# A nanobody against an RNA polymerase alpha C-terminal domain protein

The target is an RNA polymerase alpha subunit C-terminal domain-containing protein from Candidatus Rokubacteria bacterium.

Target sequence: MTTGAPEEDEEAEVASSEAYLREALGKTLEELALPARAINALKGADMHVVADLVQKSETDLVDVKNLGEKSIDEIKAALATLGLSLGMRIDPNVLGALGRGIAGELR

Starting nanobody, numbered sequentially along its chain: DVQLQASGGGSVQAGGSLRLSCVASQNISAFYLLGWYRQVPGSQRERVALIAGLYISYAGSVEGRFTISRDNAKNSIYLQMNNLKPEDSAVYYCRARGSDSYWGQGTQVTVSS

Structure prediction before any mutation:
């Protein structure tokens, strides 16, 4: 018998999952368990944080200079340890929050 | 532009098990939040289980009995339901959220005592 709060539990759970996502997406590439060669190749393609990387498809990465097939496999494995993948569709609100930080969502 | 097809429901005696499946028309790796919800007629749809990367959450009433999982190769999301109770009877809906949110059409689970 709640009034005026029909989806509060769903919004809270979405907010919790988005906080996890923001933390993972905000990590630097150096925080991935990748060889320096792979990290430098990704930076050369103007990728700096995990958010930049996950929005690329595997096909996009094939075109990155100095990034071989083994490195792409290593990237996929490293993302999987964070529960992430290439080619992700990210809500723009989540992406925008990365620029503002995540103050106030600490637990 | 994404369709989710839920299946695996049915009738089972209390204490039994069922495994729900939800097949997506596109790669589920593109979605950061995958989940199962359920609804009994006359009630609000309630969360059963969510998976977002390494973050997993269950409703307290199903914790320890239900397990959510995913198989990216099969574009599928699963809900393993063990030790089922009559109170678990509902229509179960799968969900995938990325830039937008998509829902399956539901699969009926009926648990008889």
């Amino acid at each position: 018998m709640t009034t005026g709060a029909p989806e509060e539990d769903e919004e809270a759970e979405v907010a919790s999952s988005e906080a996890y996502l923001r933390e993972a997406l905000g990590k630097t590439l150096e925080e991935l368990a990748l060889p320096a060669r792979a990290i430098n190749a990704l930076k050369g393609a103007d990728m700096h944080v995990v958010a930049d990387l996950v929005q690329k498809s595997e096909t996009d990465l094939v075109d990155v200079k100095n990034l071989g097939e083994k490195s792409i496999d290593e990237i996929k494995a490293a993302l999987a340890t964070l529960g992430l993948s290439l080619g992700m569709r990210i809500d723009p609100n989540v992406l925008g929050a990365l620029g503002r930080g995540i103050a106030g969502e600490l637990r | 532009d994404v369709q989710l097809q839920a299946s695996g429901g049915g009738s089972v005696q209390a204490g039994g098990s069922l495994r729900l499946s939800c097949v997506a028309s596109q790669n589920i790796s593109a979605f950061y939040l995958l989940g199962w919800y359920r609804q009994v007629p006359g009630s609000q749809r309630e969360r059963v289980a969510l998976i977002a990367g390494l973050y997993i959450s269950y409703a307290g009433s199903v914790e320890g009995r239900f397990t959510i999982s995913r198989d990216n190769a099969k574009n599928s999301i699963y809900l393993q339901m063990n030790n089922l109770k009559p109170e678990d009877s509902a229509v179960y809906y799968c969900r995938a959220r990325g830039s937008d949110s998509y829902w399956g059409q539901g699969t009926q689970v009926t648990v008889s005592s």

All structures and binding outcomes described here are computed predictions, not measurements.

## CDR1 and CDR2 at the target surface

The first candidate carries the swap L33V in CDR1, where the binder's Leu33 rests against the target's Val14. With L33V, the binder may well hold the target just as before, the prediction suggests, so the starting design remains the incumbent, the best so far. The shorter valine gives up that contact and only grazes the target's Leu21. New packing elsewhere, including binder Ala52 on Leu21, may compensate.

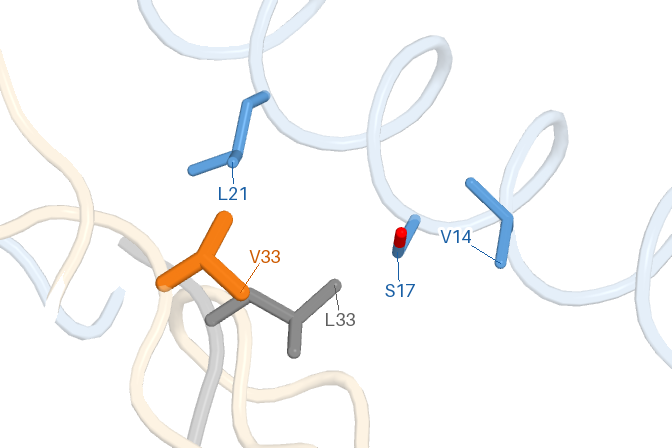
L33V near target Val14, Ser17 and Leu21, with the old side chain gray, the new one orange and the target's residues blue. In every panel, a dashed line is a polar contact in that particular model; some don't hold up in repeat predictions, and the text doesn't count them.

In CDR2, L54I alters a leucine that lies against target Tyr20, Leu82 and Gly83 and hydrogen-bonds to Tyr20 through its backbone. With L54I installed, the binder is predicted to prove an equivalent one, and the incumbent stays. Isoleucine loses the hydrogen bond and the Gly83 contact but still covers Tyr20 and Leu82, which may be hydrophobic contact enough.

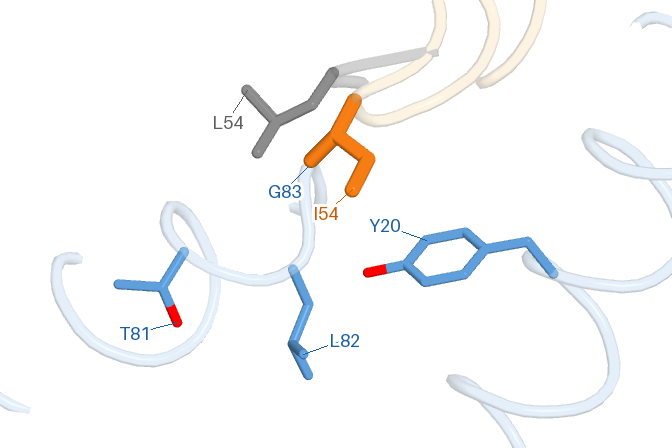
L54I beside target Tyr20, Thr81, Leu82 and Gly83, with the old binder overlaid on the new pose.

A30G removes the methyl group from CDR1's Ala30, which packs against target Arg89 and shares a backbone-to-backbone hydrogen bond with it. Were the binder to take on A30G, the predicted result would be a large loss of binding, and the swap is dropped. No reliable bound arrangement emerges. Glycine could make the same hydrogen bond, so the likely causes are lost packing and a loop too flexible to hold its backbone in place.

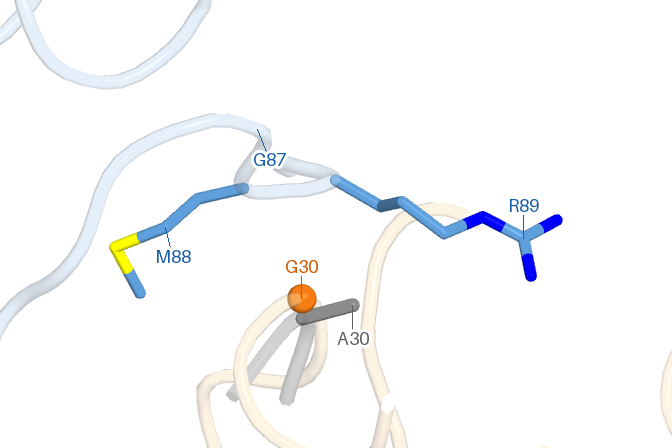
A30G beside target Gly87, Met88 and Arg89.

S57H replaces a CDR2 serine that hydrogen-bonds to the target's Glu13. With S57H, the modelled binder may well bind about as avidly as the incumbent, which keeps its place. Histidine leans on Glu13 without the hydrogen bond, suggesting that this bond is dispensable, as exposed polar contacts competing with water often are.

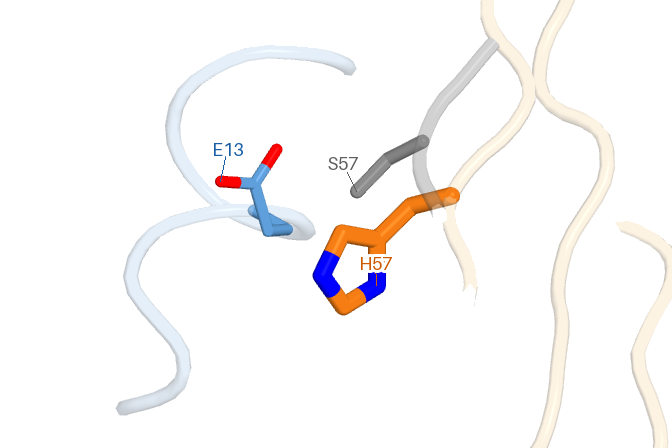
S57H next to target Glu13.

## The acidic patch and nearby Ser17

R97K exchanges one positive residue for another in CDR3, where Arg97 forms salt bridges with the target's Glu18 and Asp91. With R97K installed, the binder is expected to prove superior, and this candidate becomes the incumbent. Lysine keeps the salt bridges and adds packing against target Val14. Its slimmer side chain probably fits the site better, bringing its charge to the carboxylates while its methylene groups meet the valine.

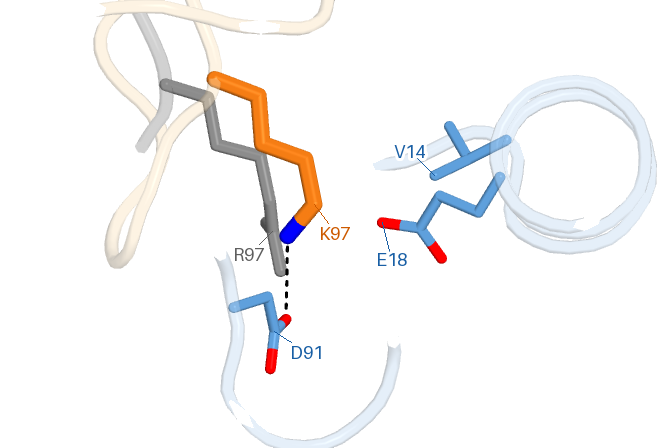
R97K among target Val14, Glu18 and Asp91.

A52I enlarges a CDR2 alanine that sits against target Ser17. Were the binder to adopt A52I, the computed result would be essentially no change in binding, so alanine is retained. Isoleucine touches the same serine and finds no further partner, while binder Tyr32 loses contact with target Asp91 and binder Leu50 with target Glu13. There seems to be room for the extra bulk, but no reward for it.

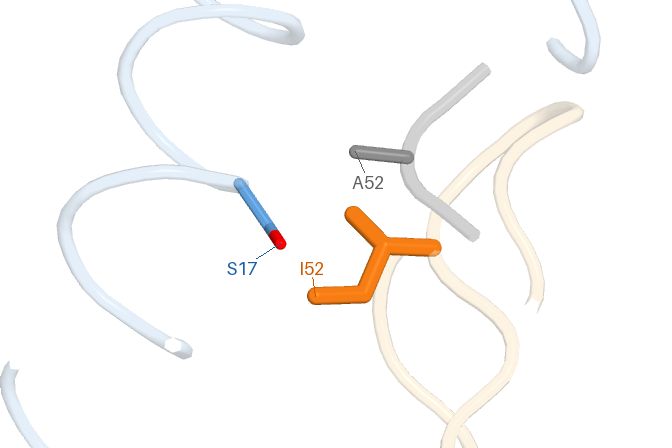
A52I against target Ser17.

## Around Ser85 and Arg89

S29D puts a negative charge on CDR1, at a serine that only brushes the target's Ser85 and Met88. With S29D, the binder may well keep about the same predicted affinity, and the incumbent stands. Aspartate settles against Ser85 but forms no salt bridge, which may explain why the charge brings nothing.

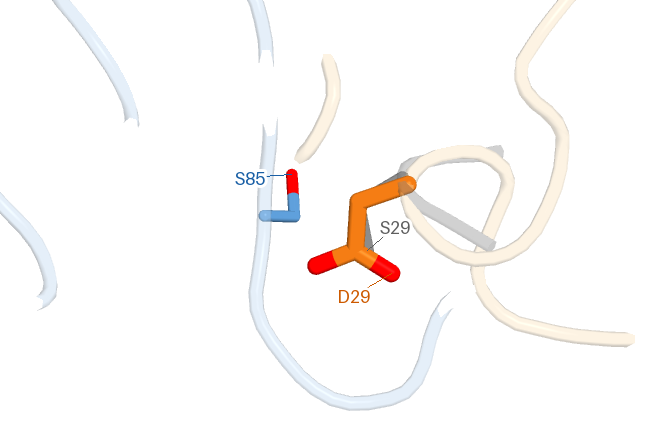
S29D beside target Ser85.

Y102I removes an aromatic ring from the end of CDR3, where Tyr102 makes only glancing contact with target Arg89. With Y102I installed, the binder is predicted to be the incumbent's equal, and the swap is set aside. Isoleucine has no persistent contact with the target, and the hydrogen bond from binder Gln26 to Arg89 disappears. Neither that bond nor the ring appears essential.

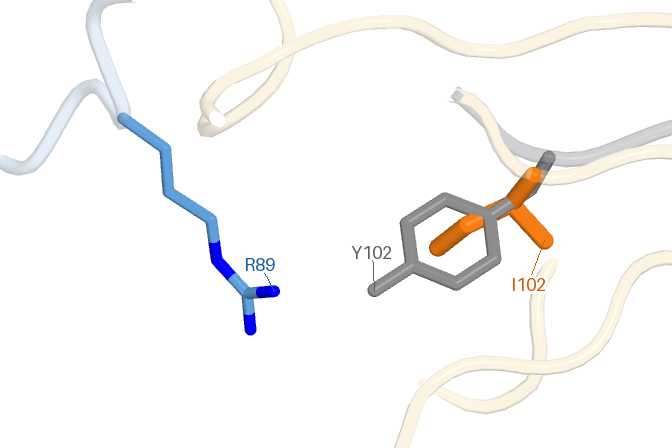
Y102I near target Arg89.

## The loops facing Gly83 and Asp91

L54P returns to the binder's Leu54, which in the present incumbent packs against target Leu82 and Gly83. Were the binder to take on L54P, its predicted binding would be much the same, so leucine stays. The binder shifts on the target, with proline lying against Tyr20 and Gly83, and binder Tyr32 leaves target Ile90 and Asp91 and picks up Ser17. Together with the isoleucine result, this suggests that the site accepts nonpolar residues of several shapes.

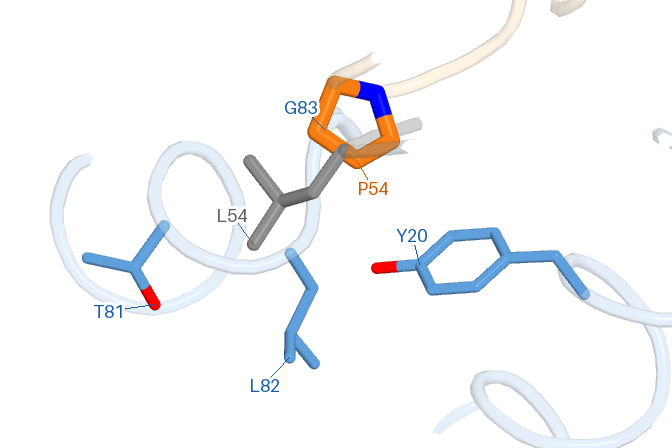
L54P beside target Tyr20, Thr81, Leu82 and Gly83.

G98I adds a branched side chain to CDR3's Gly98, whose backbone hydrogen-bonds to the backbone of target Asp91. With G98I, the binder may well bind less avidly, according to the prediction, and glycine is kept. Isoleucine packs on target Arg89, but the backbone bond is gone. Binder Phe31 also loses Arg89, and binder Tyr32 loses target Ile90 and Asp91. The added bulk probably prevents a close approach and displaces these aromatic neighbours.

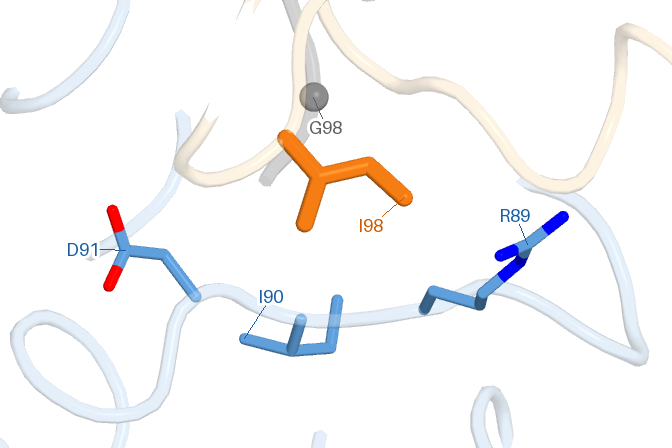
G98I alongside target Arg89, Ile90 and Asp91.

G53H places an imidazole ring at CDR2's Gly53, which lightly touches the target's Leu82 and Gly83. With G53H installed, the binder is expected to prove far inferior, and the incumbent is unchanged. The complex no longer has a dependable predicted pose, so there are no new contacts to read. The ring may have no room here, or the loop may need a backbone shape that favors glycine.

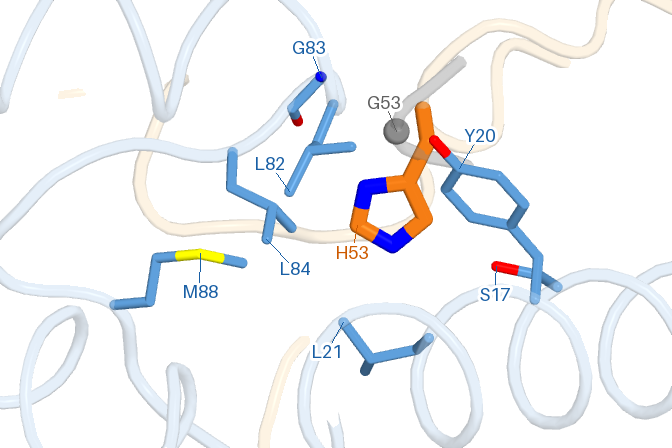
G53H amid target Ser17, Tyr20, Leu21, Leu82, Gly83, Leu84 and Met88.

G53N puts the smaller, polar asparagine in place of the same glycine, next to target Leu82 and Gly83. Were the binder to carry G53N, the computed result would be a severe loss of binding, and glycine again stays. This candidate also lacks a trustworthy pose. Asparagine can often adopt the backbone angles typical of glycine, so crowding seems the likelier explanation for both swaps. A residue with little contact can still matter for the space it leaves.

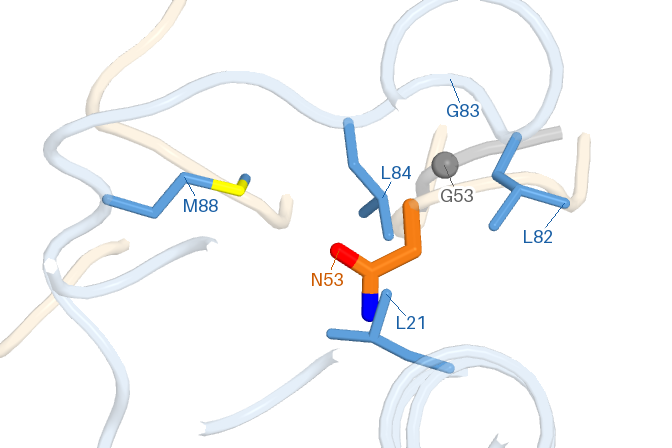
G53N, overlaid on the earlier design's pose, near target Leu21, Leu82, Gly83, Leu84 and Met88.

## Side chains facing Arg89, Ser85 and the target helix

S99K lengthens a CDR3 serine that in the incumbent just skims target Arg89, Ile90 and Asp91. With S99K, the binder may well bind much as before in the model, and the swap is not carried forward. Lysine lies along Arg89 without forming a salt bridge to Asp91. Any gain from packing may be offset by placing like charges side by side.

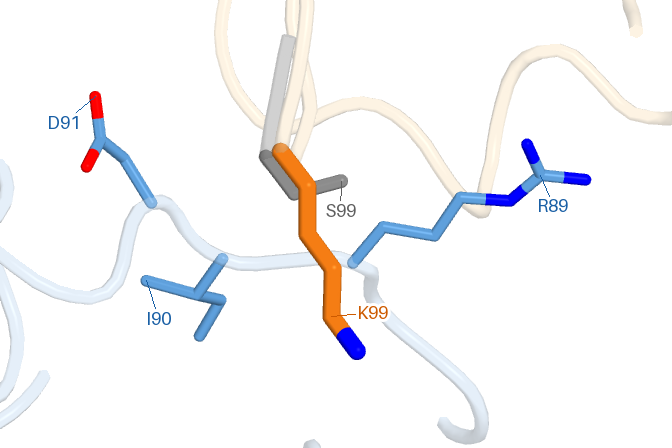
S99K near target Arg89, Ile90 and Asp91.

Y55W enlarges the aromatic residue in CDR2 that covers the target's Ser17 and Tyr20. With Y55W installed, the binder is predicted to prove comparable, so tyrosine remains. Tryptophan covers the same residues and reaches no others. A single ring apparently does what this patch of helix requires.

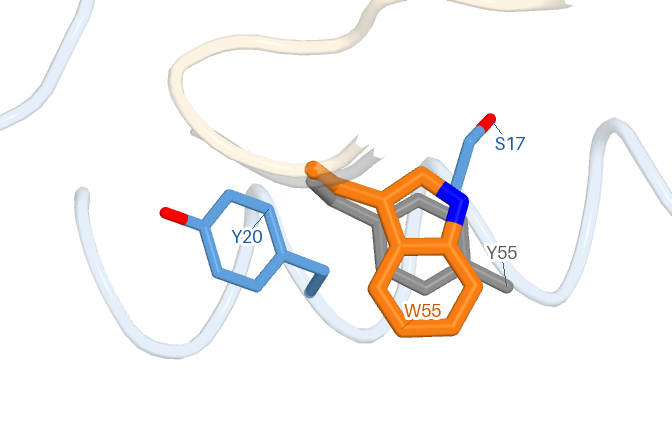
Y55W against target Ser17 and Tyr20.

S29N introduces a neutral amide at the binder's Ser29, on the fringe of target Ser85 and Met88. Were the binder to take on S29N, no appreciable change in binding would be expected, and the incumbent holds. Asparagine packs against Ser85 and hydrogen-bonds to it through the backbone. As with aspartate, closer contact brings no clear benefit, perhaps because this edge of the interface stays exposed to water.

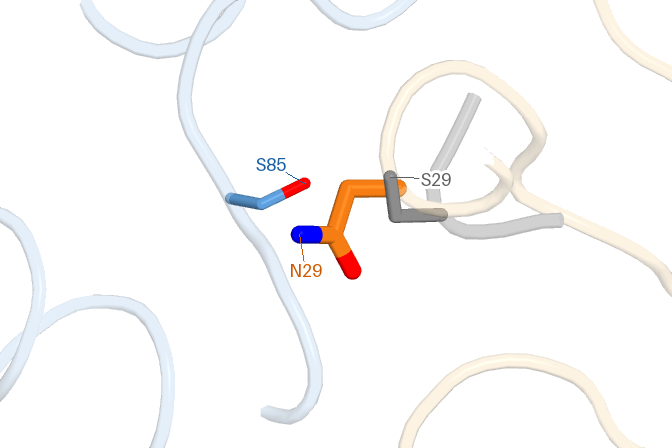
S29N beside target Ser85.

S99W brings an indole ring to the binder's Ser99, in faint contact with target Arg89, Ile90 and Asp91. With S99W, the binder may well bind more avidly, the prediction indicates, and this candidate becomes the incumbent. Tryptophan packs against Arg89. Lysine did so too without benefit, so the nature of the contact probably matters: a broad, electron-rich ring can make a cation–π interaction with arginine and brings no repelling charge.

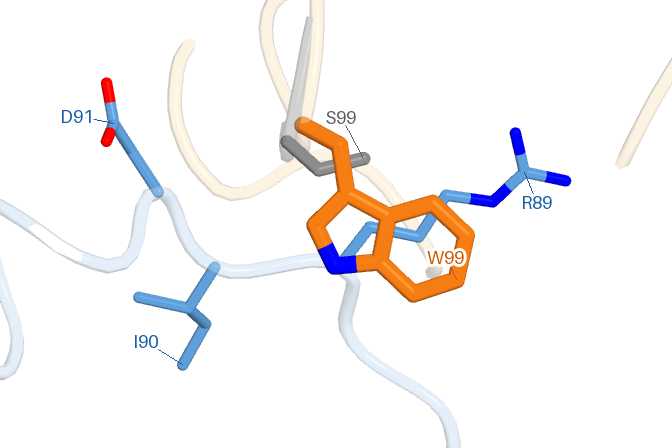
S99W near target Arg89, Ile90 and Asp91.

L50F makes an aromatic residue of CDR2's Leu50, which nestles against target Glu13 and Val14. With L50F installed, the binder is predicted to prove inferior, and leucine is retained. Phenylalanine loses those contacts and touches target Ser17 instead. The rigid ring probably cannot occupy the leucine's niche and has to point elsewhere along the helix.

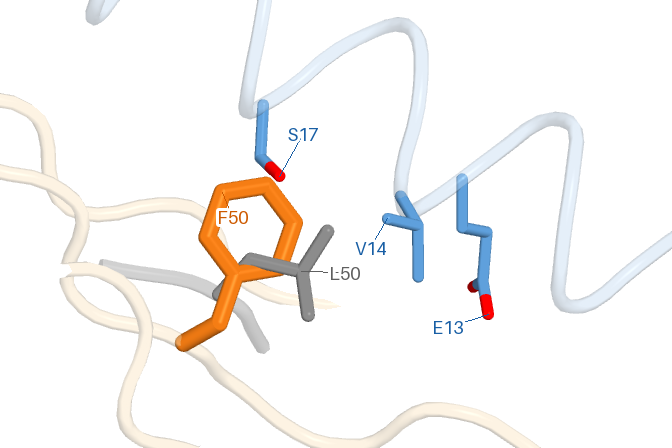
L50F beside target Glu13, Val14 and Ser17.

## The interface as a whole

The best design carries R97K and S99W, both in CDR3. It has a confidently modelled interface and is predicted to bind far better than the starting nanobody.

Final sequence: DVQLQASGGGSVQAGGSLRLSCVASQNISAFYLLGWYRQVPGSQRERVALIAGLYISYAGSVEGRFTISRDNAKNSIYLQMNNLKPEDSAVYYCRAKGWDSYWGQGTQVTVSS

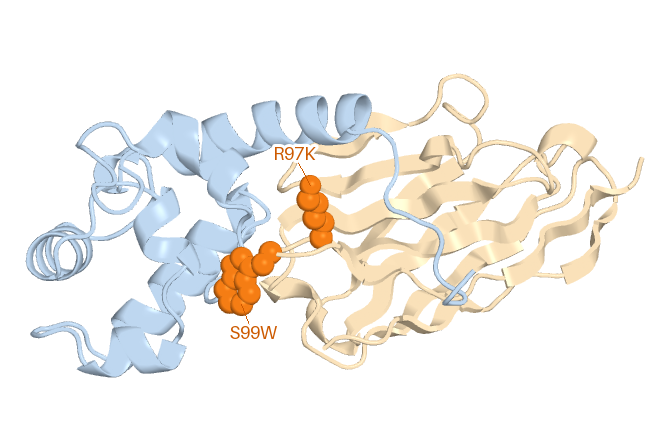
The final complex, with the target pale blue, the binder pale orange and the side chains that differ from the start as orange spheres.

The predictions favor a binder that engages both the target's loop from Arg89 to Asp91 and its helix from Glu13 to Leu21. Between them, target Glu18 and Asp91 pair with a positive residue at binder position 97, with lysine preferred to arginine. Target Arg89 favors an aromatic partner at position 99, and is also held by binder Ala30 and Phe31. Binder Tyr32, never itself swapped, spans both regions, hydrogen-bonding to target Glu18 and packing on Leu21, Ile90, Asp91 and Val94.

Toward the helix and the target's neighbouring Leu82 and Gly83, the predictions favor leucine at binder position 50 and accept either aromatic tried at 55 and several nonpolar shapes at 54. Binder positions 29, 33, 52, 57 and 102 tolerate the swaps tried without clear gain.

The changes they disfavor are glycine at binder position 30, a side chain on Gly53, bulk on Gly98 and a phenyl ring at 50. This target appears to reward close backbone approach, with added bulk paying off where it meets a chemically suitable partner.